# Antibody substitutions at a helical surface of Mini-ribonuclease 3

The target, Mini-ribonuclease 3: MALDYRILPGAALAYVGDAAFEVLVRRRLIEEGQTQSGKMSRLALSYVKATAQSEAADRILPLLTEEESDIFRRGRNAHGISAPKSAGTGEYRRATGLEALFGFLYLSGQDARAKELFLAAFPKVETEKTEGACP

The starting antibody Fv: VH: QVQLQQSGPRLVRPSQTLSLTCAISGDSITAKDVYWSWIRQSPSRGLEWLGRTSPGSSGTNEYAVSVKSRITVNPDTSRNQFTLQLNSVTPEDTALYYCARANPEIGGGAFDYWGQGTLVTVSS VL: QSALTQPASVSGSPGQSITISCTGTSSDTGGFDFVTWYQQHPDKAPKVLLYYADKRPSGVSSRFSGSKSGNTASLTISGLQAEDQADYHCSSLARNAQFVFGGGTKLTVL

Folding the sequences together gives this model.
Amino acid sequence: MALDYRILPGAALAYVGDAAFEVLVRRRLIEEGQTQSGKMSRLALSYVKATAQSEAADRILPLLTEEESDIFRRGRNAHGISAPKSAGTGEYRRATGLEALFGFLYLSGQDARAKELFLAAFPKVETEKTEGACP
Amino acid sequence: QVQLQQSGPRLVRPSQTLSLTCAISGDSITAKDVYWSWIRQSPSRGLEWLGRTSPGSSGTNEYAVSVKSRITVNPDTSRNQFTLQLNSVTPEDTALYYCARANPEIGGGAFDYWGQGTLVTVSS
Amino acid sequence: QSALTQPASVSGSPGQSITISCTGTSSDTGGFDFVTWYQQHPDKAPKVLLYYADKRPSGVSSRFSGSKSGNTASLTISGLQAEDQADYHCSSLARNAQFVFGGGTKLTVL
């Protein structure tokens, strides 16, 4: 049975996206030279907590295709998953939209696009070591 | 060392199809997380991105809105190259054509390697 | 017309500082976090000067610096030298996975 990832529920996409996004975050931390899991867990909060994801969403929303925007809205409007109980914050819903987007990109195999948008979402990949360096 | 070597005709008549090839050495066209693009340059429009392919990742090619109805970018994984096809050309398509590579994880997705350029003239 | 606006030309004397602007709209770009600056000498392909608005690749002089504010990115060249005479292009990732370039700026060193 083939799934059409374009029509999956926003909650299901966000569920997958929670994991897919976390992999991108942990890869970033390894690339920045972090190797101690306790410190990595603490540093990951700057990426995975709802406020950080909401701010990241603001940076990438102008870059999305029509399809990606539809996926983001579907995650943002999803019920039950990741939503704070009656807190109703726009930040939490935007974070779920972001995760749905990354879940969609992962399931559809769009690795290059996922990394392109992740870099836009979290601009500072390196700690100033790129001065005078060509990647 | 990544190198991009372009080939193709330098003169094309109006209404015909412009076809260019970019051969890749020092990297694989199926490298994950890499985009392969065509870019052109003319005095009247400057640099203009035309489209890209990423055969190392799933997804559709992306094309510039201005040429979307006429353009195809085709990877050829067996020959480690990719082609530009631009249909129904007019003299306004006269330009210096480049192929280029970008990796979103490197240099903010900048085009870091370019072919040598091919000047294509569209003239009747 | 380019989606990003640059001055057509700028000039300066050796040792001076000059600034080249690149202005877009927020609907077409992501706030210029993805702005790349290229230097292009005659008959050569563009070469990356700055990426991510203000990061320098290896081998690029610290005389080149970048900044951004709102919908405008700026390239500053301090201590202008004769070899800086070239065309300068800005680019950005834009909506719908499009890439946009500015019209280019010709820098003349007097």

The site comprised the target's helical stretch from Asp111 to Ala120, its flanking loops, the region from Arg59 to Glu66, and Arg27 and Glu31. It mixed charged residues such as Lys115 and Glu116 with nonpolar ones such as Leu63 and Leu119.

All structures and binding effects here were model predictions, and experiments might show otherwise. Numbering is sequential along each chain. Antibody residues are marked heavy or light, and all others are the target's.

## Serine in place of heavy Lys32

The first mutant put serine in place of heavy Lys32, a CDR-H1 residue with no lasting target contact. It was predicted to bind more tightly than the starting design and became the current lead.

Serine made no lasting contact either. Elsewhere, heavy Pro104 gained packing against Lys115, light Tyr52 against Lys124 and light Lys55 against Glu126, while light Asn96 lost its hydrogen bond to Glu66. The benefit was probably indirect.

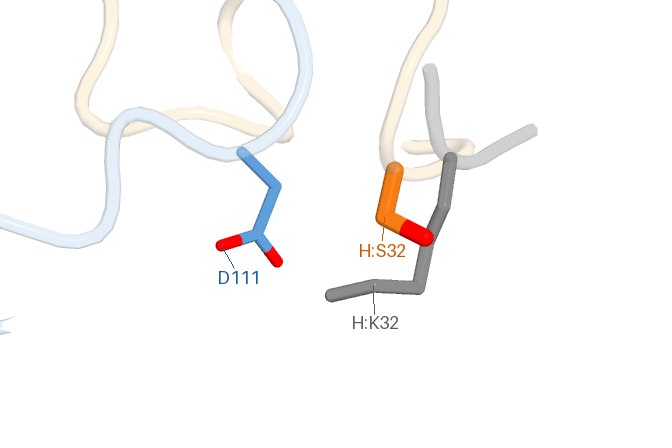
Serine (orange) in place of heavy Lys32 (gray), with target Asp111 (blue). Only one of the repeated predictions is pictured each time, with dashes for its possible hydrogen bonds; the discussion ignores those that don't recur across predictions.

## Arginine in place of heavy Tyr35

Arginine replaced heavy Tyr35, which lay against Ala112 and hydrogen-bonded to the Arg113 backbone. Carrying this substitution, the antibody was severely impaired in predicted binding relative to the current lead.

No reliable pose emerged. Losing the aromatic ring was a plausible cause, perhaps compounded by positive charge near Arg113.

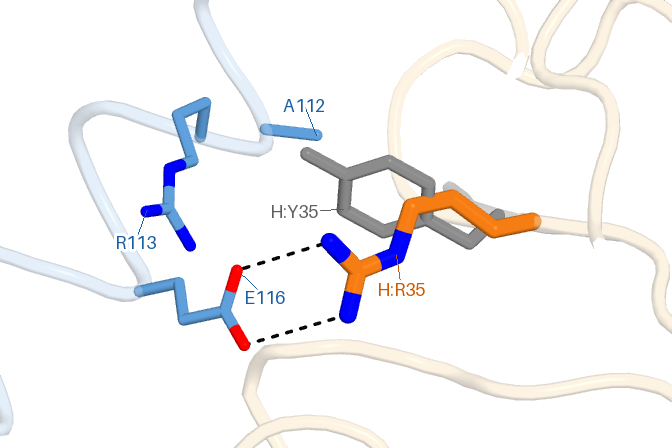
Arginine in place of heavy Tyr35, with target Ala112, Arg113 and Glu116.

## Isoleucine at heavy 35, tyrosine at light 30

Isoleucine replaced the same heavy Tyr35, and tyrosine replaced light Gly30, which grazed Arg59. Computed affinity fell far below that of the current lead.

The antibody could not be placed with confidence. Ring loss was again a suspect, though a bulky residue replacing glycine might also have distorted CDR-L1.

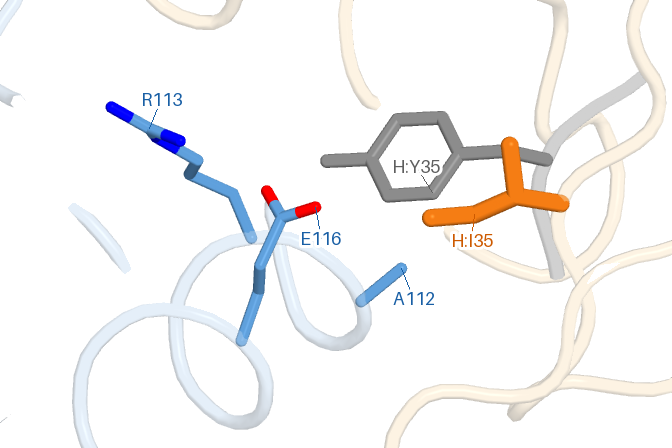
Isoleucine in place of heavy Tyr35, with target Ala112, Arg113 and Glu116.

## Tyrosine in place of heavy Glu105

Tyrosine replaced heavy Glu105 in CDR-H3, which formed a salt bridge with Arg27 and touched Lys115, close to the like-charged Glu31. In the model, this appeared to leave the antibody worse at binding.

Tyrosine rested against Arg27 and Lys115 but could not pair with their charges. The salt bridge apparently mattered more than any repulsion from Glu31.

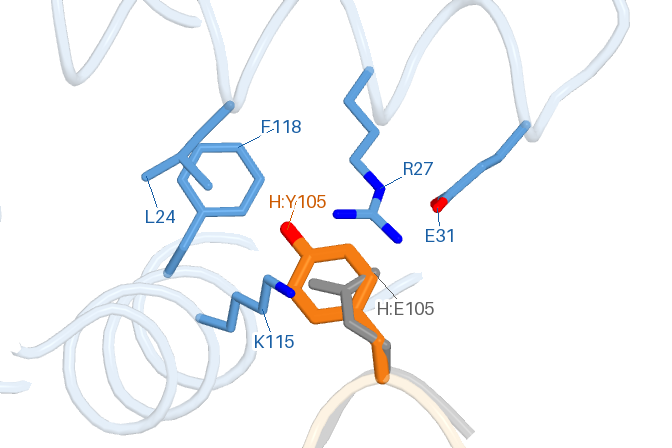
Tyrosine in place of heavy Glu105, with target Arg27, Glu31 and Lys115.

## Phenylalanine at heavy 35, leucine at light 34

Phenylalanine replaced heavy Tyr35, beside Ala112 and Arg113, and leucine replaced light Phe34, which covered Leu119 and Ala120. Owing to the pair, the modelled complex strengthened, and this mutant became the current lead.

Both new residues kept those neighbours, though phenylalanine lacked the hydroxyl that had bonded to Arg113. New hydrogen bonds reached the target backbone: heavy Ser57 to Gly109, light Gly31 to Arg59 and light Tyr52 to Leu119. The hydroxyl seemed dispensable, but neither substitution could be credited alone.

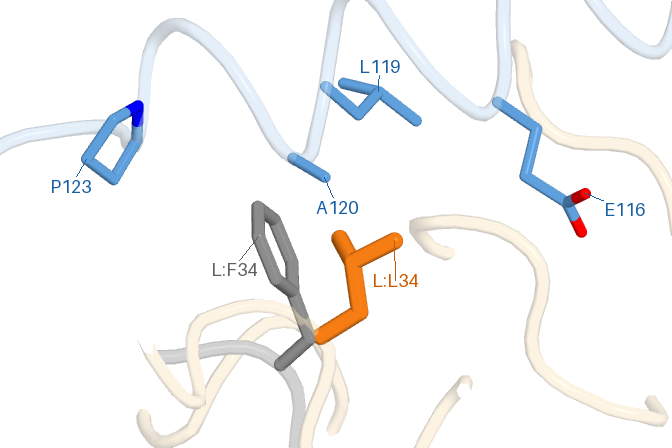
Leucine in place of light Phe34, with target Leu119 and Ala120.

## Leucine at heavy 34, glycine at light 33, asparagine at light 55

Leucine replaced heavy Val34, which brushed Ala112; glycine replaced light Asp33, which rested on Pro123; and asparagine replaced light Lys55, which skimmed Lys124. The mutant was expected to bind about as well as the current lead and was not kept.

Leucine and glycine made no stable contact, asparagine just reached Glu126, and some hydrogen bonds to the target backbone disappeared. These contacts did not explain the even result.

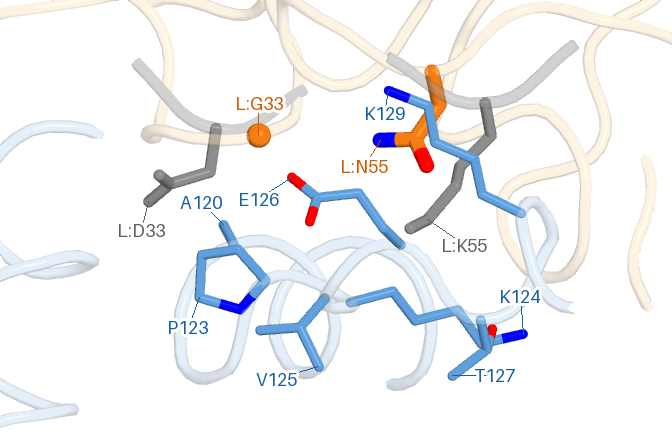
Glycine in place of light Asp33 and asparagine in place of light Lys55, with target Pro123, Lys124 and Glu126.

## Histidine at heavy 32, glutamine at light 93

Histidine replaced heavy Ser32, now grazing Asp111 and Ala112, and glutamine replaced light Leu93, which sat against Leu63 and Glu116. Carrying both, the antibody was impaired in predicted binding.

Histidine brushed Asp111 and Lys115, and glutamine kept leucine's partners. However, the pose shifted, separating light Asp33 from Pro123 and light Leu34 from Leu119. A polar amide may have suited Leu63 poorly, although histidine could also have contributed.

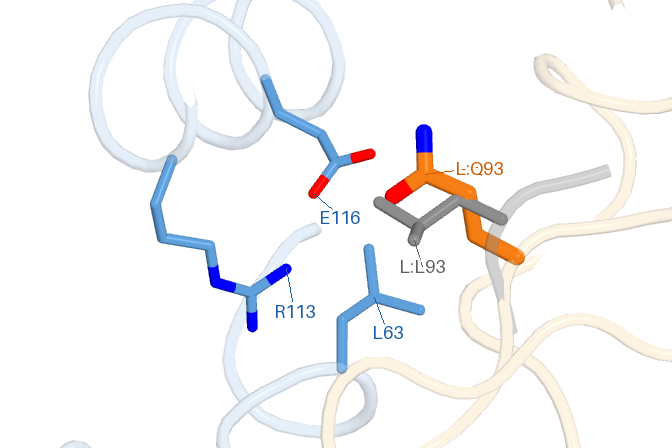
Glutamine in place of light Leu93, with target Leu63, Arg113 and Glu116.

## Glycine at light 26, serine at light 95

Glycine replaced light Ser26, in marginal contact with Pro62, and serine replaced light Arg95, which skimmed Pro62 and Leu63. Against the current lead, predicted affinity dropped steeply.

There was no dependable pose. Such faint contacts did not explain the loss; either residue might have supported the shape of its loop.

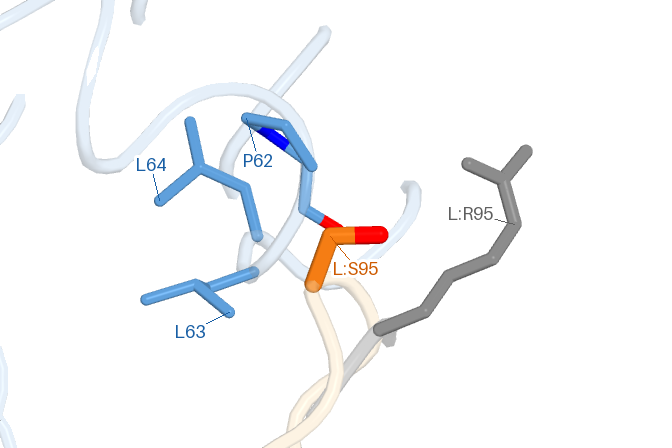
Serine in place of light Arg95, overlaid on the earlier pose, with target Pro62, Leu63 and Leu64.

## Arginine at heavy 57, asparagine at heavy 105, glycine at light 52

Arginine replaced heavy Ser57, which hydrogen-bonded to the backbone of Gly109, Asp111 and Ala112. Asparagine replaced heavy Glu105, now paired with Arg27 and Lys115. Glycine replaced light Tyr52, which packed and hydrogen-bonded along the stretch from Leu119 to Lys124. In the model, these substitutions left the antibody far worse at binding.

Its placement was uncertain. Stripping several anchors together was the likely cause, with their shares unresolved.

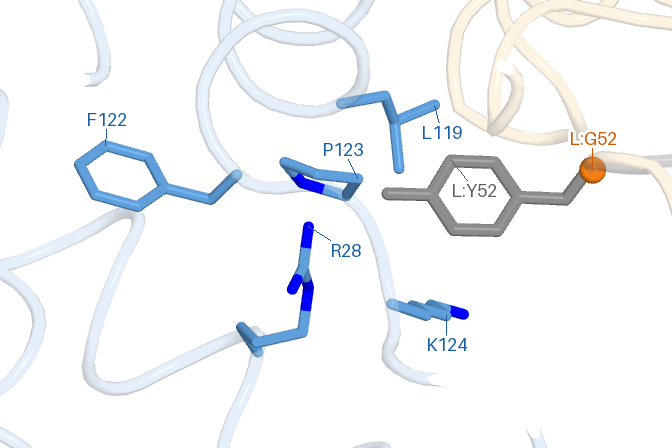
Glycine in place of light Tyr52, overlaid on the earlier pose, with target Leu119, Phe122, Pro123 and Lys124.

## Serine at heavy 35, lysine at heavy 104

Serine replaced heavy Phe35, which lay on Ala112 and Arg113, and lysine replaced heavy Pro104, which met Lys115 and Glu116. With these substitutions, the modelled complex weakened greatly.

No trustworthy pose resulted. This fitted a need for the ring at heavy 35, though lysine beside Lys115 might also have been repelled.

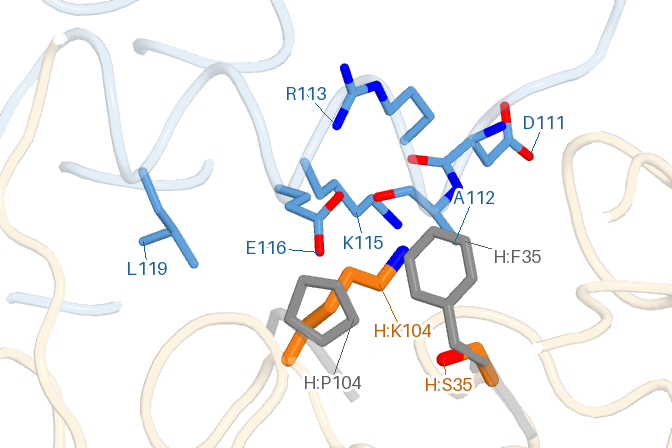
Lysine in place of heavy Pro104 and serine in place of heavy Phe35, overlaid on the earlier pose, with target Ala112, Arg113, Lys115 and Glu116.

## Glycine at heavy 32, arginine at light 52, tyrosine at light 95

Glycine replaced heavy Ser32, which grazed Asp111 and Ala112; arginine replaced light Tyr52, which lay along Leu119, Pro123 and Lys124; and tyrosine replaced light Arg95, near Pro62 and Leu63. The mutant was predicted to bind far less tightly than the current lead.

The antibody adopted a different pose, with arginine contacting Leu64, Glu66 and Ser69, tyrosine on Leu119, and glycine unengaged. Losing light Tyr52 may have released the original orientation.

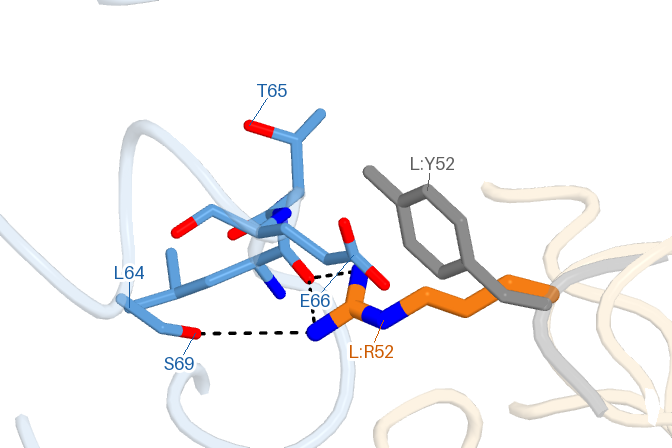
Arginine in place of light Tyr52, with the earlier antibody overlaid on the mutant's pose beside target Leu64, Glu66 and Ser69.

## Lysine in place of light Asp33

Lysine replaced light Asp33, which leaned on Pro123. Carrying this charge reversal, the antibody was essentially unchanged in predicted binding, and the current lead stayed.

Lysine reached Arg59 and Leu63 instead, while light Gly31 and light Tyr52 lost hydrogen bonds to the target backbone. As the glycine mutant had suggested, this position seemed tolerant.

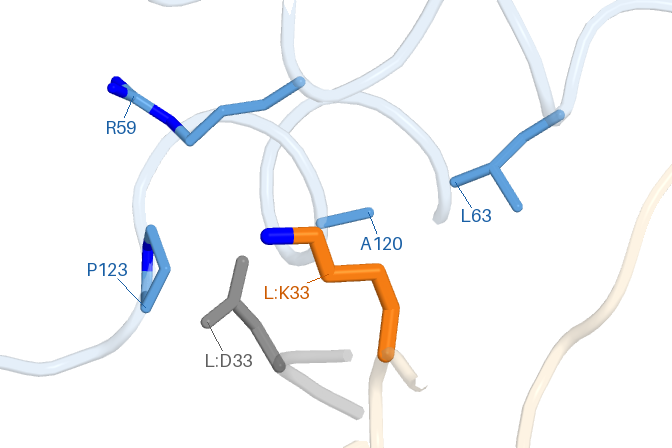
Lysine in place of light Asp33, with target Arg59, Leu63 and Pro123.

## Alanines at heavy 52 and 105, lysine at light 52

Alanines replaced heavy Arg52, salt-bridged to Glu116, and heavy Glu105, salt-bridged to Arg27 and Lys115. Lysine replaced light Tyr52 beside Leu119, Pro123 and Lys124. Computed affinity decreased sharply from that of the current lead.

The model found no convincing arrangement, probably because charge pairing and aromatic packing were removed together.

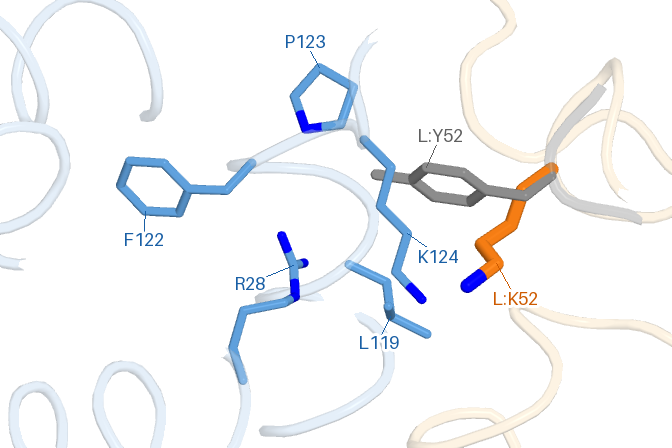
Lysine in place of light Tyr52, overlaid on the earlier pose, with target Leu119, Pro123 and Lys124.

## Leucine at heavy 108, methionine at light 96

Leucine replaced heavy Gly108, which just reached Leu119, and methionine replaced light Asn96, whose backbone hydrogen-bonded to that of Pro62. In the model, the pair appeared to make the antibody a poorer binder.

Leucine packed against Glu116, Leu119 and Ala120, and methionine against Thr65 and Glu66. Yet heavy Glu105 lost its salt bridge to Arg27, and light Leu34 left Leu119. The added bulk may have displaced more useful contacts.

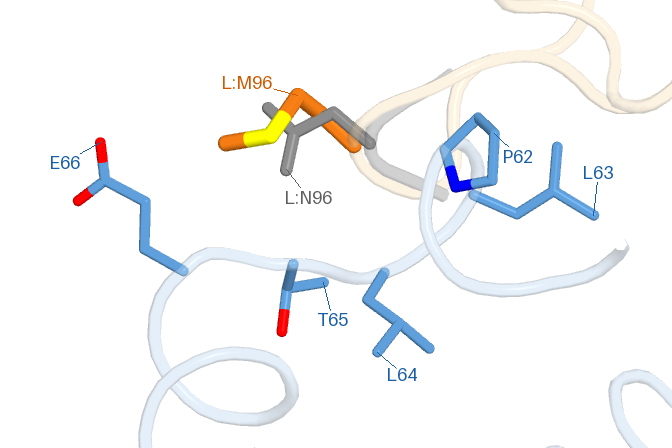
Methionine in place of light Asn96, with target Pro62, Thr65 and Glu66.

## Phenylalanine in place of light Leu93

Phenylalanine replaced light Leu93, the CDR-L3 residue against Leu63 and Glu116. Owing to this substitution, the predicted complex weakened.

The ring kept Glu116 but lost Leu63. Hydrogen bonds from light Gly31 and light Tyr52 also disappeared, but the light Lys33 mutant had tolerated those losses, so poor local fit seemed the likelier cause.

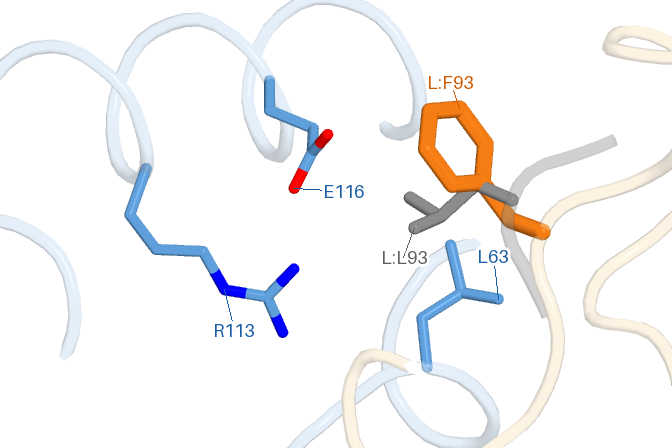
Phenylalanine in place of light Leu93, with target Leu63, Arg113 and Glu116.

## Valines at heavy 104 and 106, leucine at heavy 107

Valine replaced heavy Pro104, which sat against Lys115 and Glu116. Valine also replaced heavy Ile106 and leucine replaced heavy Gly107, neither in lasting contact with the target. The mutant was predicted to bind more tightly than the current lead and succeeded it.

Heavy Val104 kept proline's partners, and the other two remained unengaged. Light Tyr52 lost its Pro123 packing and hydrogen bonds to Leu119 and Phe122. The contacts did not explain the gain, which might have reflected a change in CDR-H3 shape.

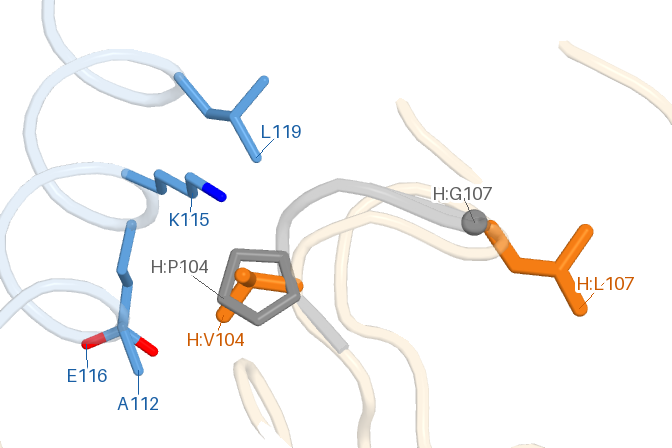
Valine in place of heavy Pro104 and leucine in place of heavy Gly107, with target Lys115, Glu116 and Leu119.

## The resulting design and the target's preferences

The best design overall: VH: QVQLQQSGPRLVRPSQTLSLTCAISGDSITASDVFWSWIRQSPSRGLEWLGRTSPGSSGTNEYAVSVKSRITVNPDTSRNQFTLQLNSVTPEDTALYYCARANVEVLGGAFDYWGQGTLVTVSS VL: QSALTQPASVSGSPGQSITISCTGTSSDTGGFDLVTWYQQHPDKAPKVLLYYADKRPSGVSSRFSGSKSGNTASLTISGLQAEDQADYHCSSLARNAQFVFGGGTKLTVL

It carried heavy Ser32, Phe35, Val104, Val106 and Leu107, together with light Leu34. Its predicted binding was far better than that of the starting design, and its interface was modelled with confidence.

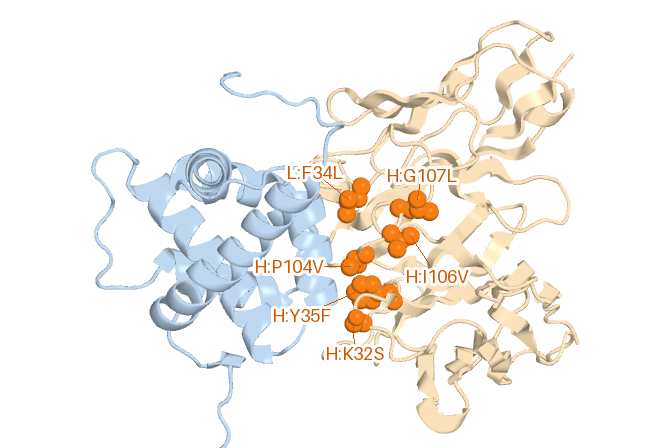
The final complex, with the target pale blue, the antibody pale orange and side chains that differ from the start as orange spheres.

The predictions favored complementary charges: acidic heavy Asp33 against Lys115, acidic heavy Glu105 against Arg27 and Lys115, and basic heavy Arg52 against Glu116. Of these, only heavy Glu105 was changed alone.

For packing, they favored an aromatic ring at heavy 35 over Ala112, leucine at light 93 against Leu63, and nonpolar residues at light 34 and heavy 104. Light Tyr52 near Leu119 and Lys124, and the small, hydrogen-bonding heavy Ser57, also looked worth keeping, though they were changed only in combinations. Light 33 appeared open to variation.

The predictions argued against removing the heavy 35 ring, giving up salt bridges for extra packing, or making light 93 aromatic or, less certainly, polar. They also favored leaving light Ser26 and light Arg95 in place, since changing them together was costly despite their faint contacts.